Q: What surface of the target does the binder cover?

A: The target is a rhodanese-like domain-containing protein from Bacteroidota. The binder, a 76-residue minibinder with three helices, covers two loops and a neighbouring helix rich in arginine and lysine. All structures and binding effects here come from computation, with no experimental measurements behind them.

Q: These are the starting sequences.

Target: MKRPYLIVLYCSLYGINGCFTVQSNTGFSYSKITPAAYAAVLKDSSNYYLIDVRTAAEYKRSHLPGAVNFSYLNFHFGRDVDSLDRNKPVLVYCQTCHRSPLAARKMKRLGFRKVYDLKGGYQKWTGPGKR

Binder: QSELDRLAERLLRRADESPDDEGKAYIYILAADFIQILKMILDGEPESPDELEEAIEDFLHDRRYVLRHIREKRQQ

A model of the two together, with the target as the first chain:
């Protein structure tokens, strides 16, 4: 059977901004959002995954309530997220928002549709779970 | 092995200690990516070739952030 080249061609025609701030016709969306907006998404519903991509040691010291730890630097990151529904929104974060954009790229490659990132990272978080 | 884990964690901590210095952050993250490749080679072979290929691809991709930062600094 031929590959779904129509999806790839469609993405190419409509383009994806390399800054991860543009809605994509590939079905992938990435946004760095403020802590306030991030908190609002967390409160809106429980229809999302909340993923801390920091190390296990960082996670154990403190993390957002309800976050699951899948380290960006873990060679089995793809296996860690493999069972997740690609259509559910993912809220990712790391310490300073440098690892999490790279983790989002991995998730895009794996077919995830929508990723919100915590602008400024966990260090800028002032909500529940911090301390 | 545990030495490599400690080194990678130190590199990530250094990346996080200068959050507004993107080039420095990604230099440390790139080094940590390379430590993961070394761990895969030294601690046990990957369960599948795809995992090693993914690690190499991540390393190659992350170096673009460093190169972009260097080019931007050169133009300032």
């Amino acid at each position: 059977m031929k590959r779904p080249y129509l999806i790839v061609l469609y993405c190419s025609l409509y383009g994806i901004n390399g800054c991860f701030t543009v809605q994509s016709n590939t079905g992938f969306s990435y946004s760095k959002i403020t802590p306030a907006a991030y908190a609002a998404v967390l409160k809106d519903s429980s229809n999302y995954y909340l993923i801390d991509v920091r190390t296990a040691a960082e996670y154990k010291r403190s993390h957002l309530p309800g976050a699951v730890n899948f380290s960006y630097l873990n060679f089995h990151f793809g296996r860690d997220v493999d069972s997740l529904d690609r259509n559910k929104p993912v809220l990712v974060y790391c310490q300073t928002c440098h690892r999490s954009p790279l983790a989002a790229r991995k998730m895009k490659r794996l077919g995830f549709r929508k990723v919100y990132d915590l602008k400024g990272g966990y260090q800028k978080w002032t909500g529940p779970g911090k301390r | 092995q545990s030495e490599l884990d400690r080194l990678a964690e130190r590199l990530l901590r250094r990346a996080d200690e200068s959050p507004d210095d993107e080039g420095k952050a990604y230099i440390y993250i790139l080094a940590a990516d390379f430590i993961q490749i070394l761990k895969m080679i030294l601690d046990g072979e990957p369960e599948s070739p795809d995992e090693l290929e993914e690690a190499i691809e991540d390393f190659l991709h992350d170096r673009r952030y460093v190169l972009r930062h260097i080019r931007e600094k050169r133009q300032q």

Each step is compared with the reference, the best design so far. What does Glu9→Ile do in the binder's first helix?

A: It brings a large predicted loss. Glu9 only grazes the target's Ala57, yet with isoleucine no reliable bound arrangement emerges. So marginal a contact does not explain the result.

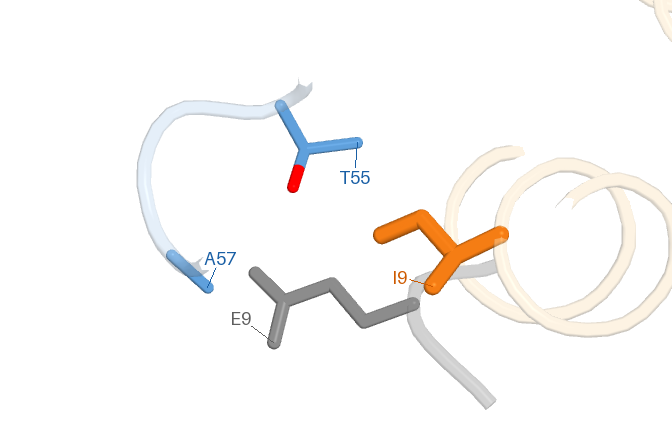
Glu9→Ile near the target's Thr55 and Ala57, with the old side chain gray, the new one orange and target residues blue. Each close-up shows one of several predicted models, with close polar atoms joined by dashes; the text counts only contacts that most of the models share.

Q: And Asp58→Asn, in the third helix?

A: This is predicted to be very harmful. Asp58 forms salt bridges with the target's Arg105, Lys106 and Arg109, and the variant has no dependable docking position. Asparagine is similar in size but neutral, which suggests that this basic cluster needs the negative charge.

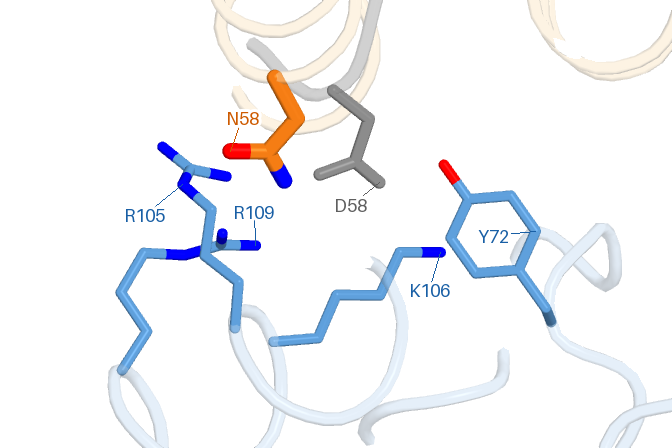
Asp58→Asn overlaid on the earlier pose, beside the target's Arg105, Lys106 and Arg109.

Q: What about Ala25→Met, in the second helix?

A: The variant is predicted to bind much worse. Ala25 rests against the target's His98, and with methionine the complex cannot be placed with confidence. There may be too little room for a long side chain.

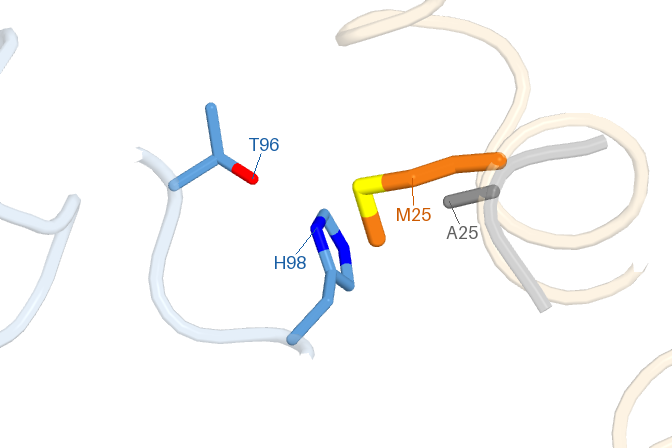
Ala25→Met overlaid on the earlier pose, near the target's Thr96 and His98.

Q: How does Ala25→Ile + Met40→Phe + Glu51→His fare?

A: It is a predicted loss. Ile25 and Phe40 keep their predecessors' contacts with the target's His98 and Phe75. His51 gives up a salt bridge to the target's Arg79, instead lying against His76 and Arg79 and hydrogen bonding to the Phe75 backbone. The binder's Asp16 also loses its salt bridge to Arg99. No single mutation can be blamed.

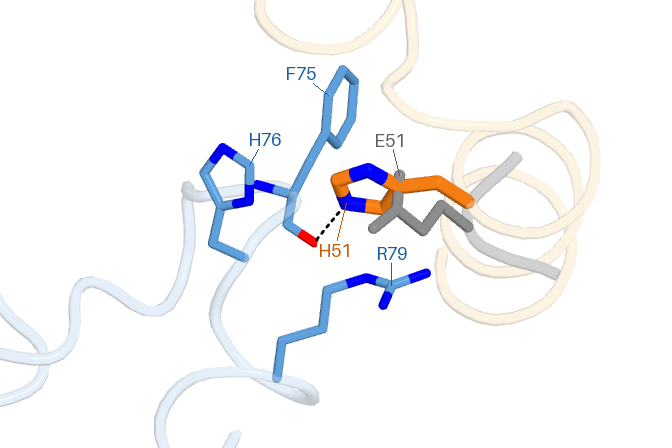
Glu51→His beside the target's Phe75, His76 and Arg79.

Q: And Leu12→Met + Asp33→Asn + Asp58→Glu?

A: Together they are predicted to be strongly harmful. Met12 still touches the target's Leu73 and Arg99, and Asn33 hydrogen bonds to Tyr72, where aspartate simply packed. Glu58 keeps only the salt bridge to Arg109. Its extra length may fit the basic cluster poorly, though this step does not isolate it.

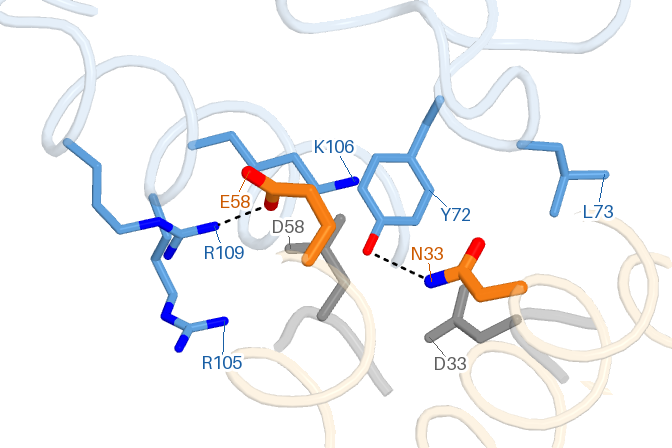
Asp58→Glu and Asp33→Asn with the target's Tyr72, Arg105, Lys106 and Arg109.

Q: What happens with Glu51→Lys, in the third helix?

A: It is a predicted gain and becomes the reference. Glu51 lies against the target's Phe75 and pairs with Arg79, whereas lysine puts a like charge near that arginine. This local chemistry does not explain the gain. A new contact elsewhere, between the binder's Glu22 and the target's His98, may contribute.

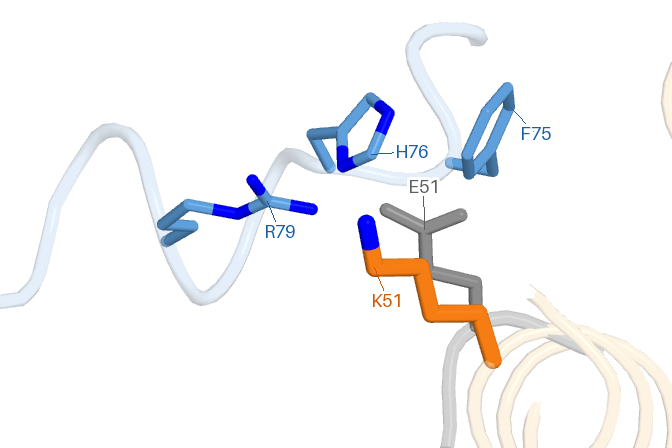
Glu51→Lys near the target's Phe75 and Arg79, with the old binder overlaid on the new pose.

Q: What about His61→Arg, further along that helix?

A: The predicted loss is large. In the reference, His61 leans on the target's Arg109. Arginine brings a positive charge close to it, and repulsion plausibly outweighs a new salt bridge between the binder's Glu47 and the target's Arg79.

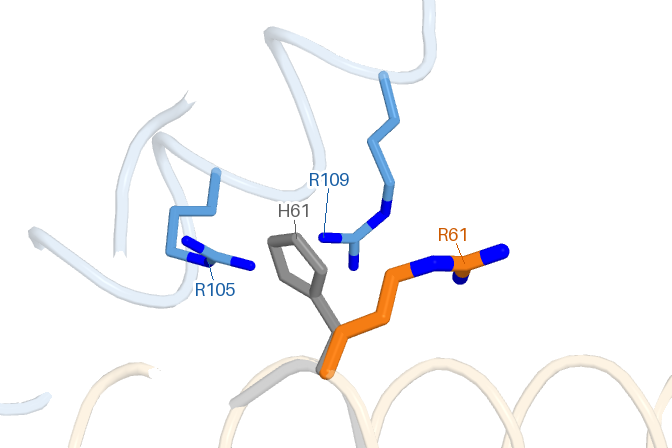
His61→Arg near the target's Arg105 and Arg109, with the old binder overlaid on the new pose.

Q: And Leu12→Arg, in the first helix?

A: It is predicted to be harmless but no better, so the reference stays. Arginine keeps leucine's contacts with the target's Leu73 and Arg99 and adds Thr55, although its charge sits near Arg99. The binder shifts, gaining salt bridges to Lys106 while losing some second-helix packing, and these changes may cancel.

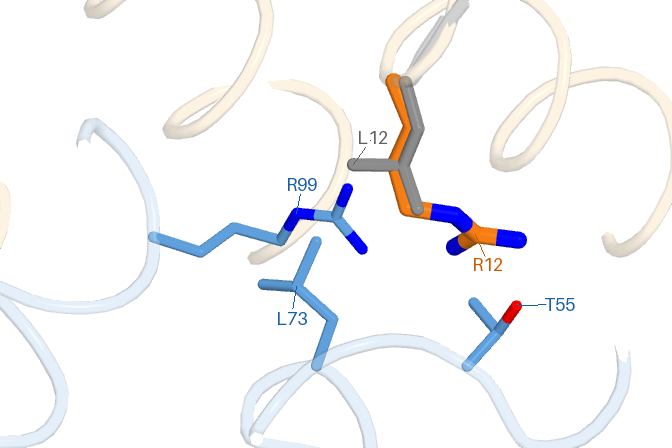
Leu12→Arg among the target's Thr55, Leu73 and Arg99.

Q: How does Ile29→Val + Asp43→Glu + Tyr65→Phe do?

A: This variant is predicted to bind better, and all three mutations enter the reference. Val29 still meets the target's His98 and Arg99, and Phe65 still covers Leu102 and Arg105, so the extra methyl and hydroxyl seem dispensable. Position 43 has no lasting target contact either way. The binder's Glu54 and Asp58 gain salt bridges to Lys106, while its Asp33 trades a hydrogen bond to Tyr72 for contact with Leu73. The credit cannot be divided.

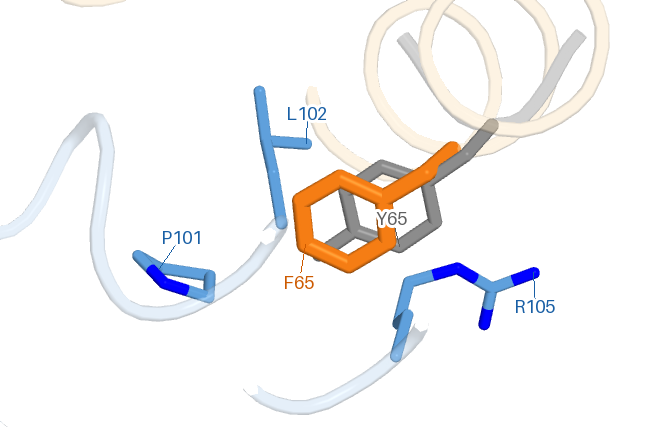
Tyr65→Phe against the target's Pro101, Leu102 and Arg105.

Q: What does Asp33→Arg do in the second helix?

A: It is predicted to be helpful and joins the reference. Aspartate only touches the target's Leu73. Arginine lies along Tyr72, Leu73 and Phe75, hydrogen bonding to the Tyr72 side chain and the backbones of Tyr72 and Asn74. Its long stem and hydrogen-bond donors appear well matched to a loop offering both greasy side chains and exposed backbone. The binder's Gln36 and Ile37 also reach Phe75, while Met40 lets go.

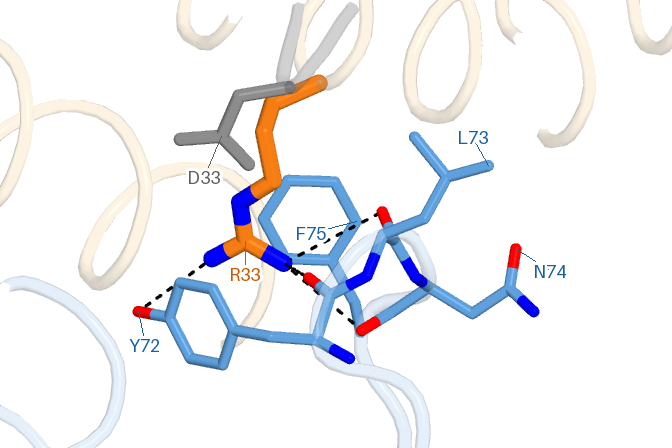
Asp33→Arg along the target's Tyr72, Leu73, Asn74 and Phe75.

Q: And Arg33→Tyr + Gln36→Ile + Lys51→Glu?

A: Binding is predicted to be far worse. Tyr33 keeps only the contact with the target's Leu73, with none of arginine's hydrogen bonds. Ile36 scarcely reaches Leu73, where glutamine met both Leu73 and Phe75. Glu51 restores its salt bridge to Arg79. The weakened hold on the loop is a likely cause, but all three changed together.

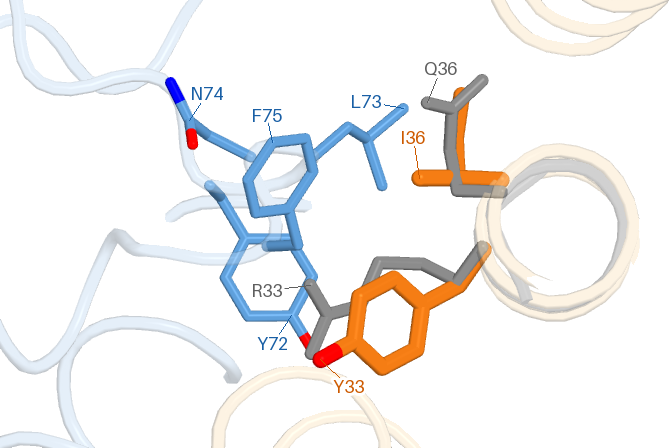
Arg33→Tyr and Gln36→Ile beside the target's loop from Tyr72 to Phe75.

Q: What about Asp16→Arg, in the first helix?

A: A large loss is predicted. Asp16 touches the target's Gln95, hydrogen bonds to Thr96 and forms a salt bridge with Arg99. With arginine, no trustworthy complex is found. Although the target's acidic Glu58 is nearby, the site seems to prefer a short, negative partner for Thr96 and Arg99.

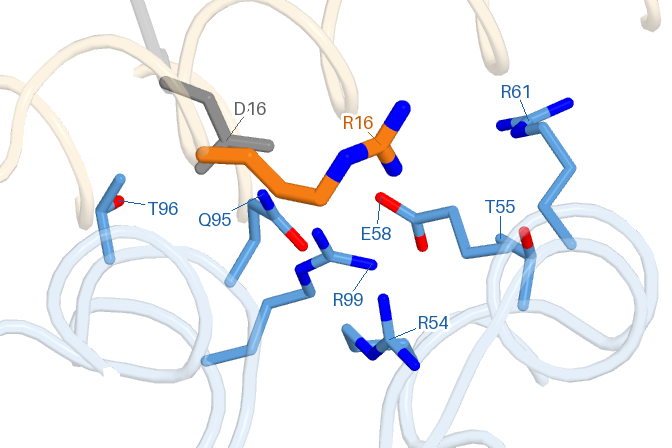
Asp16→Arg overlaid on the earlier pose, near the target's Glu58, Gln95, Thr96 and Arg99.

Q: And Pro19→Val, in the loop after that helix?

A: It is predicted to be harmless, leaving the reference unchanged. Valine keeps proline's contact with the target's Thr96, but the backbone hydrogen bond to His98 disappears, apparently at little cost.

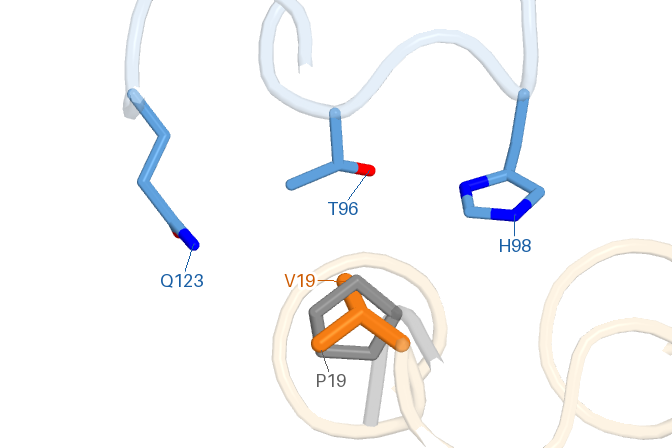
Pro19→Val near the target's Thr96 and His98.

Q: How about Leu12→Ile?

A: Predicted binding stays about level, and the reference keeps leucine. Both side chains sit against the target's Leu73 and Arg99, so the altered branching seems to be tolerated.

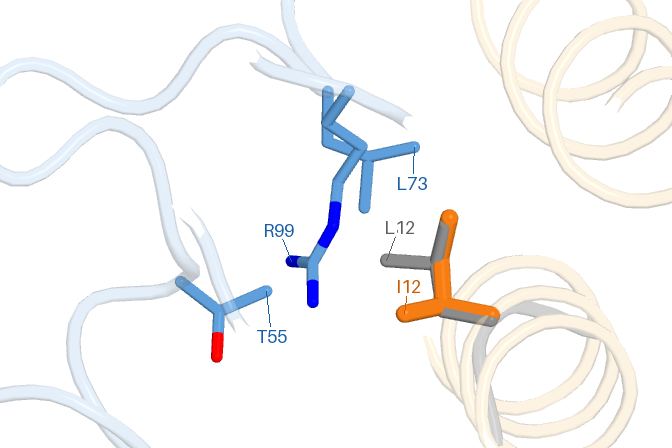
Leu12→Ile beside the target's Leu73 and Arg99.

Q: And Pro19→His?

A: No real predicted gain or loss follows, so proline stays. Histidine still touches the target's Thr96, exchanging the backbone hydrogen bond to His98 for a hydrogen bond to Gln123. This position appears permissive.

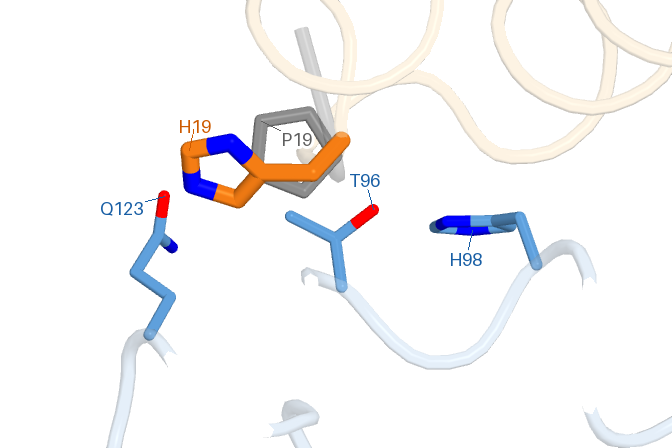
Pro19→His with the target's Thr96, His98 and Gln123.

Q: What does Leu12→Ile + Ala32→Gln + Ala55→Met do?

A: The combination is predicted to be harmful. Gln32 presses on the target's Leu73, which alanine hardly reached, and Met55 stays against Phe75. Ile12 leaves Leu73 and Arg99, and the hydrogen bonds from the binder's Asp16 to Thr96 and Arg33 to Asn74 vanish. Since Leu12→Ile alone is harmless, the added bulk at 32 or 55 may be nudging the binder out of place.

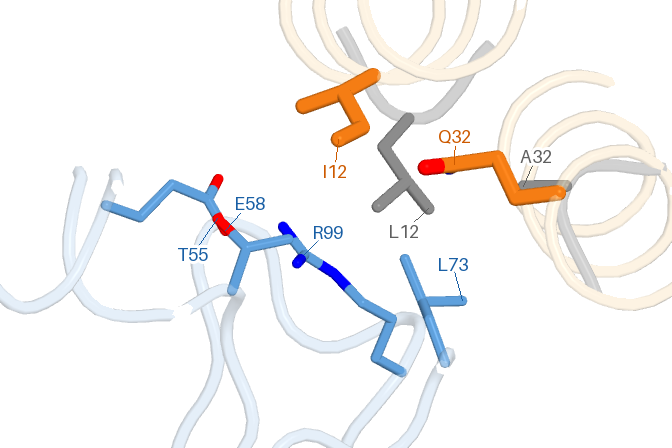
Leu12→Ile and Ala32→Gln near the target's Thr55, Glu58, Leu73 and Arg99.

Q: Which design is best overall?

A: It carries Ile29→Val + Asp33→Arg + Asp43→Glu + Glu51→Lys + Tyr65→Phe. It is predicted to bind far better than the start, and its interface is modelled with confidence.

Its sequence is: QSELDRLAERLLRRADESPDDEGKAYIYVLAARFIQILKMILEGEPESPDKLEEAIEDFLHDRRFVLRHIREKRQQ

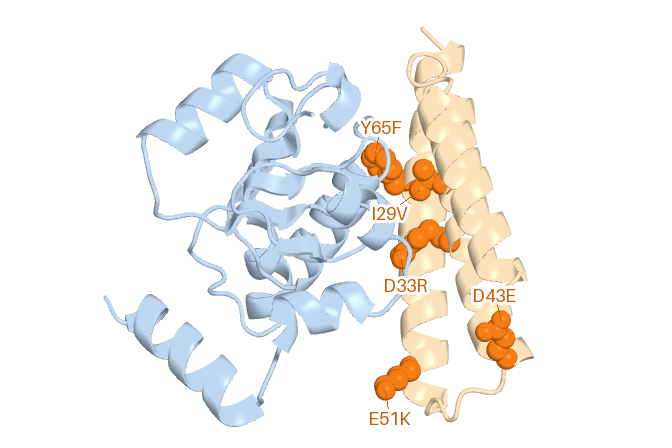
The final complex, with the target pale blue, the binder pale orange and side chains that differ from the start as orange spheres.

Q: What does this target want from a binder?

A: The predictions favor two short acidic anchors: the binder's Asp16 against the target's Thr96 and Arg99, and Asp58 against Lys106 and Arg109. They favor arginine at binder position 33, bonding to the target's loop from Tyr72 to Phe75, with Gln36 and Ile37 packing alongside. The best design also lays Val29 on the target's His98 and Arg99, and Phe65 on Leu102 and Arg105. Binder positions 12 and 19 tolerate some variety.

The predictions disfavor removing either anchor's negative charge, arginine at 61, isoleucine at 9 and bulk at 25, and less certainly bulk at 32 or 55. Charge pairing alone is an unreliable guide, since lysine at binder position 51 is favored over glutamate even beside the target's Arg79.